The binder covers a surface of a bacterial YlxR domain-containing protein where helices, strands and loops meet, mixing hydrophobic and charged side chains. It is a nanobody, and both chains are numbered sequentially as shown. None of these designs has been made or tested, so all structures and outcomes are computed.

Target: MTPNHVPIRTCLGCGQRRPQGELMRITIKDGVPVADTHVRFQGRGAYLCPSRNCVTLLRKKRGRLAHALRSALPRDAEEGFLRRLTPVTGNEVED

Starting design, the first running best: EVQLVESGGGLVQAGGSLRLSCVASGITFDSLYLAWYRQPPGNERDWVATIWGEFPQYADSVKGRFTVSRDNAKNTLYLQMNSLEPEDTATYYCWDPEYRIWGQGTLVTVSS

Predicted structure:
Amino acid sequence: MTPNHVPIRTCLGCGQRRPQGELMRITIKDGVPVADTHVRFQGRGAYLCPSRNCVTLLRKKRGRLAHALRSALPRDAEEGFLRRLTPVTGNEVED
Amino acid sequence: EVQLVESGGGLVQAGGSLRLSCVASGITFDSLYLAWYRQPPGNERDWVATIWGEFPQYADSVKGRFTVSRDNAKNTLYLQMNSLEPEDTATYYCWDPEYRIWGQGTLVTVSS
């Protein structure tokens, strides 16, 4: 057992618990959600595994991100932000 | 099997520009989160830039000078480096935390 602990966070997508350094972070900066994996901004964070699947799972849980951040983030703003985290591939015509 | 291969490094004078590429092979390019790190000679690896979906994030030391981007059709992550300074001299690595893989690195040397 080590004397130092890395904070353990829960992925909002899949629910797995992981050390904070293994997760992607979202926070609120000036009233808008921002991707902040290297913790450049203070405040409450929401965490996700670094995988498309986990962001996709979170997108299906409308309002979950706003709730985790204790934010009055409108539904459309939440959905728009999460969509930009998971853009379609650069070869969109070969779906 | 799964590999990341960096390229585009070289010798450049201060004030110059370089574009680094990191090509993924052995996988479809479906990674959501990709990053650039650099290791100056004799020092530890330092974070440079991350791209998560459409959202870049930069270390303060490179903000405004470097631009990270990706082309998923080519399985390629880019780092456009402008206004290079001697302090930017380092081996540059790409990192994919989903697969937990590093590239082998490409050396950038910035001379005064």

Q: Binder W52, in CDR2, rests against target M24, R25, I26, A35, L48 and L85. Does W to L at position 52 leave the target bound more firmly than the running best does?

A: No, less firmly, the prediction says, and no reliable pose emerges. In this setting, leucine probably underfills the broad hydrophobic patch.

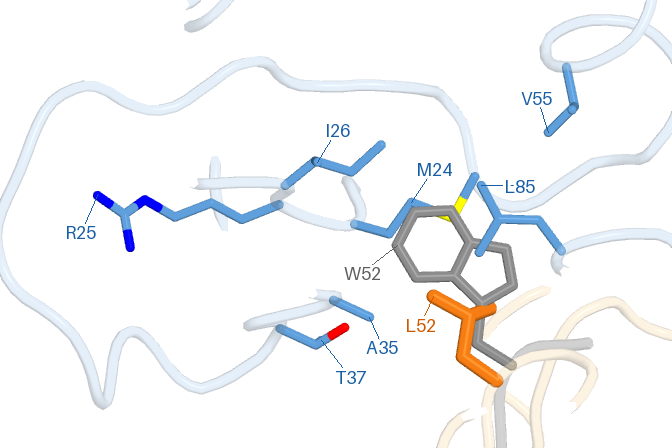
W to L at position 52 near target M24, I26 and L85, with the old side chain gray, the new orange and target residues blue. Each close-up shows one of several predicted models, with close polar atoms joined by dashes; the discussion ignores those that don't recur across predictions.

Q: Binder D30 grazes target R52, G53 grazes target R84, L85 and P87, P97 meets target P50, and L34 has no steady contact. Which way does binding move with D to Y at position 30, L to Q at 34, G to A at 53 and P to L at 97?

A: Downward: predicted binding deteriorates. With the pose uncertain, no single replacement can be blamed.

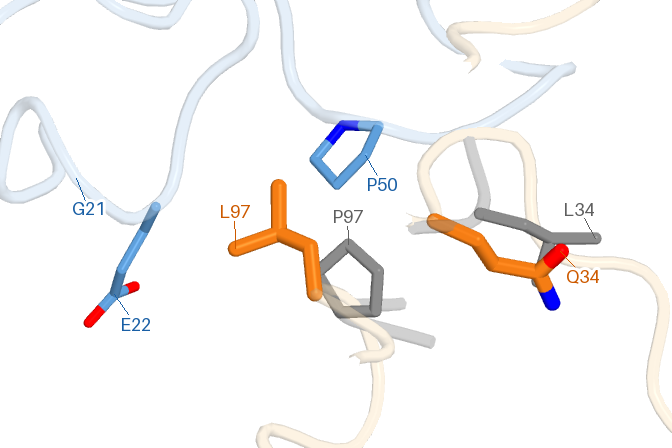
P to L at 97 and L to Q at 34, with target E22 and P50.

Q: Binder Q57 touches target R40 and hydrogen-bonds to target D36 and the T37 backbone. How would Q to T at position 57 change the interaction?

A: It would greatly weaken it, as modelled. Threonine is probably too short for those bonds, and nothing here compensates.

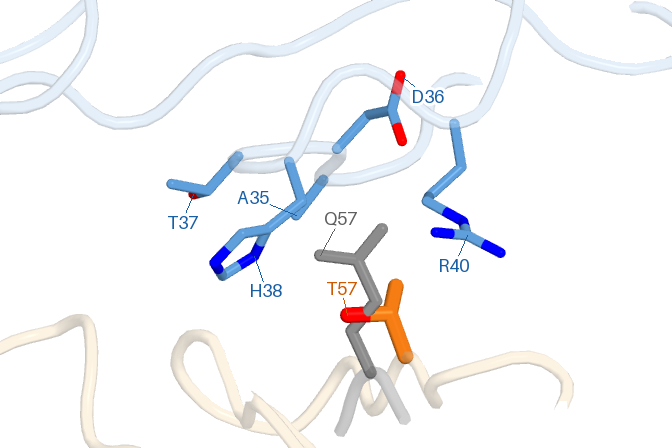
Q to T at 57, with target D36, T37 and R40.

Q: Binder F55 nestles against target A35, F81, R84 and L85, while binder D30 and G53 make only light contact. Do D to Q at position 30, G to M at 53 and F to W at 55 hold the target more firmly?

A: No, far less firmly in the prediction. Added bulk at 53 and 55 may crowd the target helix.

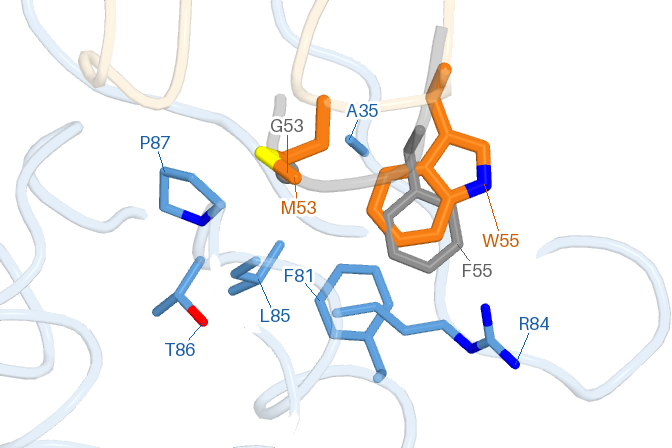
F to W at 55 and G to M at 53, with target F81, R84 and L85.

Q: Binder Y33 lies against target M24 and T37. Which way does binding move with Y to L at position 33, plus D to K at 30, F to W at 55 and P to A at 97?

A: Downward: computed binding declines. Smaller side chains at 33 and 97 may lose packing, and lysine may repel target R52.

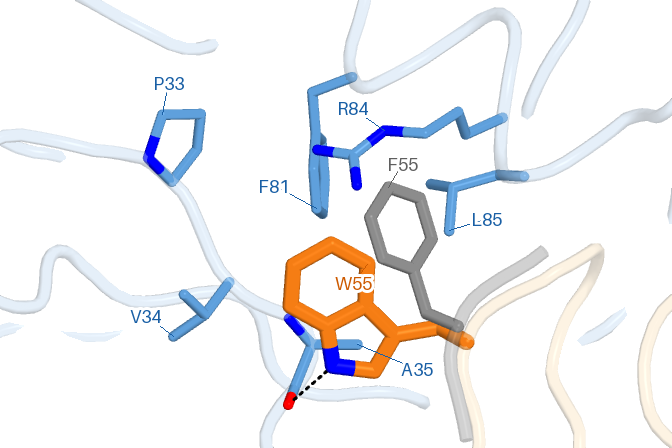
F to W at 55, with target A35, F81 and L85.

Q: Binder L32 contacts target S51, R52, V55 and T86. How would L to P at position 32, Y to K at 33, G to V at 53 and F to W at 55 change the interaction?

A: They are predicted to weaken it. Proline may distort CDR1, although these replacements cannot be judged separately.

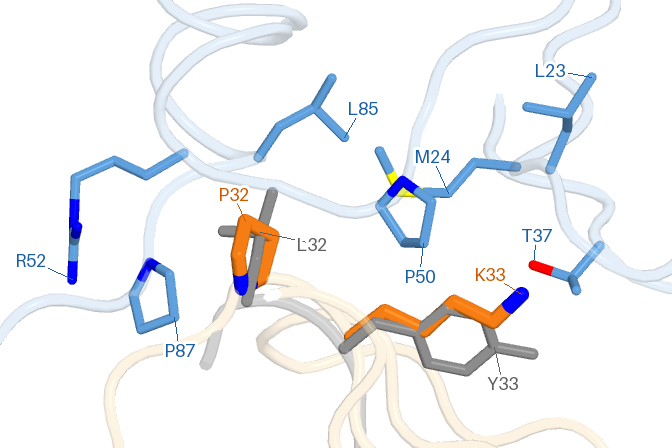
L to P at 32 and Y to K at 33, with target M24, T37 and R52.

Q: Binder Y58 brushes target R40, and binder E98 meets target S51. Is the target held more firmly with Y to F at position 33, G to S at 53, Y to G at 58 and E to I at 98?

A: No, the modelled hold is looser. Glycine at 58 might make CDR2 too flexible, but there is no dependable pose to check.

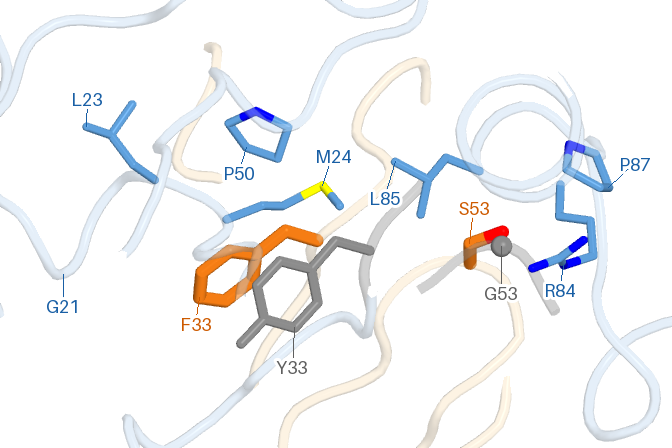
Y to F at 33 and G to S at 53, with target M24, P50 and L85.

Q: Binder R100, in CDR3, forms a salt bridge with target E22 but sits near the like-charged target R18. Which way does R to N at position 100 move binding?

A: Downward, by prediction. Losing the salt bridge apparently costs more than relieving the repulsion gains.

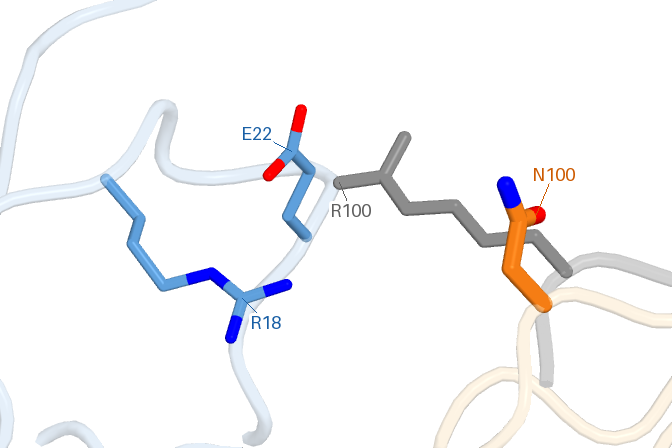
R to N at 100, with target R18 and E22.

Q: Binder E54 holds target R84 through a salt bridge and a hydrogen bond between backbones. How would E to K at position 54, Y to F at 33, F to R at 55 and Y to Q at 58 change the interaction?

A: They would sharply weaken the predicted interaction. Two new positive charges beside target R84 are a plausible cause.

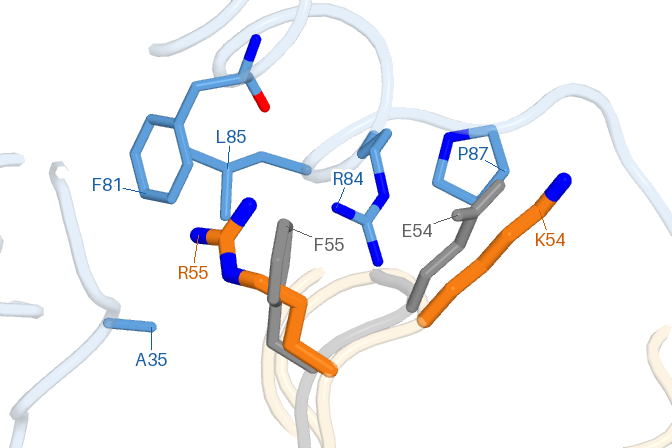
F to R at 55 and E to K at 54, laid onto the earlier pose, with target F81 and R84.

Q: Does Q to R at position 57, replacing the hydrogen-bond partner of target D36 and T37, give a firmer hold?

A: No, a far looser one is predicted. Arginine could pair with target D36, but may be too bulky or be repelled by target R40.

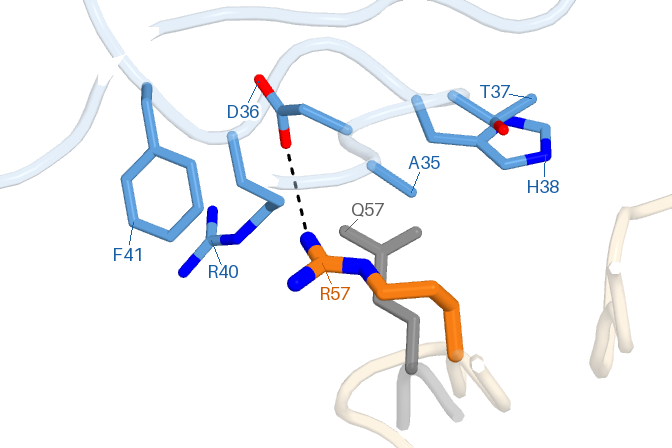
Q to R at 57, with target D36, H38 and R40.

Q: Binder L32, E54 and Q57 touch target R52, R84 and D36, respectively. Which way does binding move with L to W at position 32, E to Q at 54 and Q to H at 57?

A: Steeply downward, as computed. Neutral glutamine cannot keep the salt bridge, and the two new aromatic side chains may fit poorly.

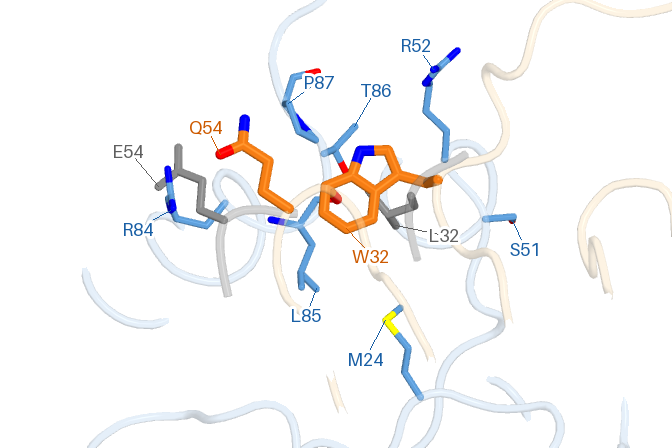
L to W at 32 and E to Q at 54, with target R52, R84 and T86.

Q: Binder F29, in CDR1, has no steady target contact. How would F to P at position 29 change the interaction?

A: It is predicted to strengthen it, and this variant becomes the running best. P29 just reaches target T89, while binder Q57 trades its contacts with target D36 and R40 for A35. These contacts hardly explain the gain; proline may stiffen CDR1 in a useful shape.

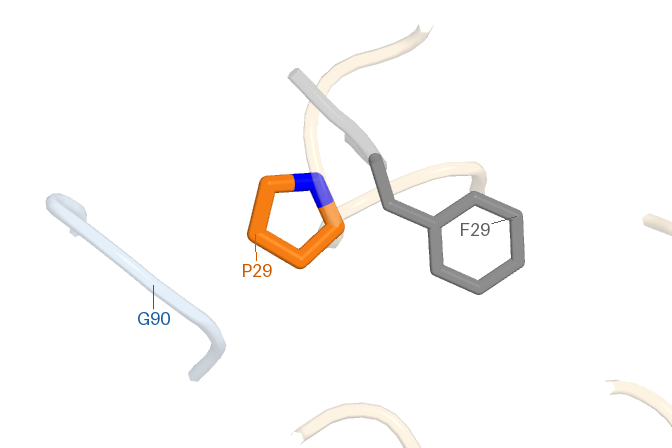
F to P at 29, with target G90.

Q: Binder D30 now forms a salt bridge with target R52, while binder E54 and F55 still meet target R84. Do D to E at position 30, E to P at 54, F to M at 55 and Y to I at 58 bind the target more firmly?

A: No, much less firmly in the model. Proline lacks both the charge and the backbone NH of glutamate, which may undo the pairing with target R84.

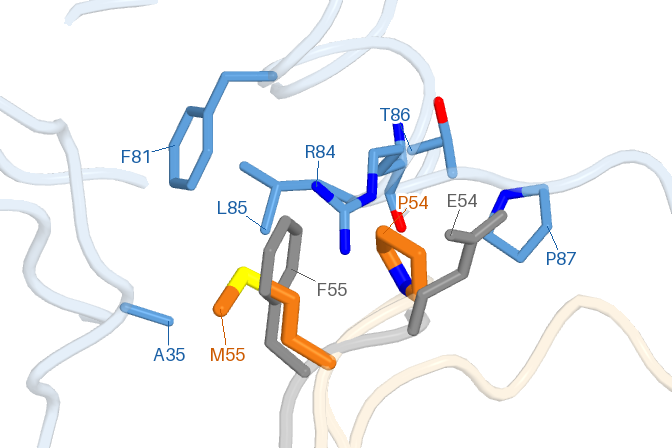
F to M at 55 and E to P at 54, laid onto the earlier pose, with target F81 and R84.

Q: Binder D30 pairs with target R52, Y33 and W52 share target M24, and P97 touches target P50. Which way does binding move with D to Y at position 30, Y to Q at 33, W to L at 52 and P to L at 97?

A: Upward: predicted binding improves, and all four replacements carry forward. Y30 lies against target R52, P87 and T89, hydrogen-bonding to the first two. Q33 hydrogen-bonds to target T37, L97 adds target E22, and binder T50 gains a hydrogen bond to target H38. L52 keeps target M24, A35 and L85. Since that leucine lost on its own, the changed surroundings probably accommodate or offset it.

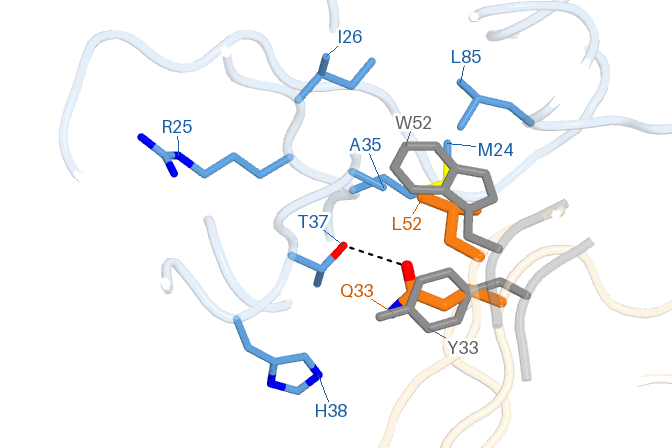
W to L at 52 and Y to Q at 33, with target M24, A35 and T37.

Q: Binder P29, T50, L52 and E54 touch target R52, H38, M24 and R84, respectively. How would P to G at position 29, T to H at 50, L to F at 52 and E to D at 54 change the interaction?

A: They are expected to weaken it greatly. Glycine may loosen CDR1, and the shorter aspartate may reach target R84 poorly.

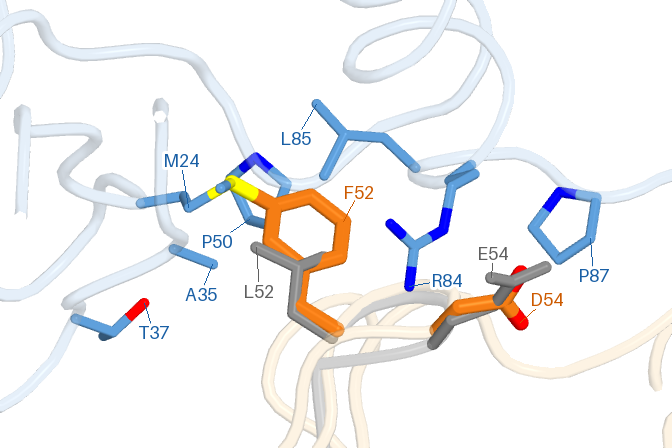
L to F at 52 and E to D at 54, with target M24, R84 and L85.

Q: Binder Q33 hydrogen-bonds to target T37, and L34 has no steady contact. Binder Q57 now bonds to target D36 and the T37 and H38 backbones. Is the target held more firmly with Q to Y at position 33, L to Q at 34 and Q to T at 57?

A: Yes, more firmly by prediction, making this the running best. Y33 settles against target M24, P50 and S51 and hydrogen-bonds to target T86 and the L85 backbone. Q34 makes no steady contact, and T57 simply touches target D36. The tyrosine's new bonds may offset those lost at 57, though no variant isolates this.

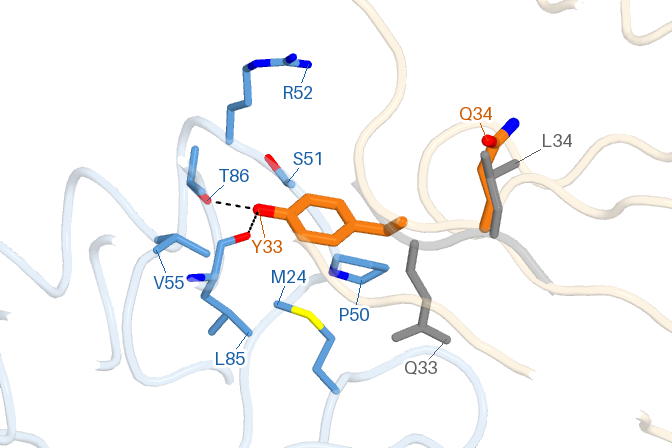
Q to Y at 33 and L to Q at 34, with target M24, P50, L85 and T86.

That variant is the overall best, predicted to bind far better than the start. It carries P29, Y30, Q34, L52, T57 and L97, with Y33 restored.

Final design: EVQLVESGGGLVQAGGSLRLSCVASGITPYSLYQAWYRQPPGNERDWVATILGEFPTYADSVKGRFTVSRDNAKNTLYLQMNSLEPEDTATYYCWDLEYRIWGQGTLVTVSS

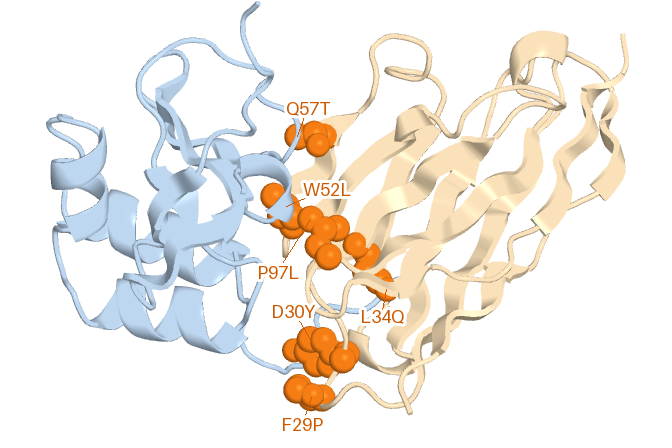
The final complex, with the target pale blue, the binder pale orange and side chains that differ from the start as orange spheres.

The predictions favor a hydrophobic center, with binder Y33, L52 and F55 covering target M24, A35, F81 and L85, and binder L97 against target P50. Around it they favor complementary charges: binder E54 with target R84, D60 with target R40, and R100 with target E22. In CDR1, they favor proline at 29, a hydrogen-bonding tyrosine at 30 and leucine at 32, all against target R52.

They disfavor arginine at 57 and asparagine at 100. Every variant altering G53, E54 or F55 also fares worse, though always alongside other replacements. Smaller side chains at 52 and 57 call for care: each lowers predicted binding alone and succeeds only in combination with other changes.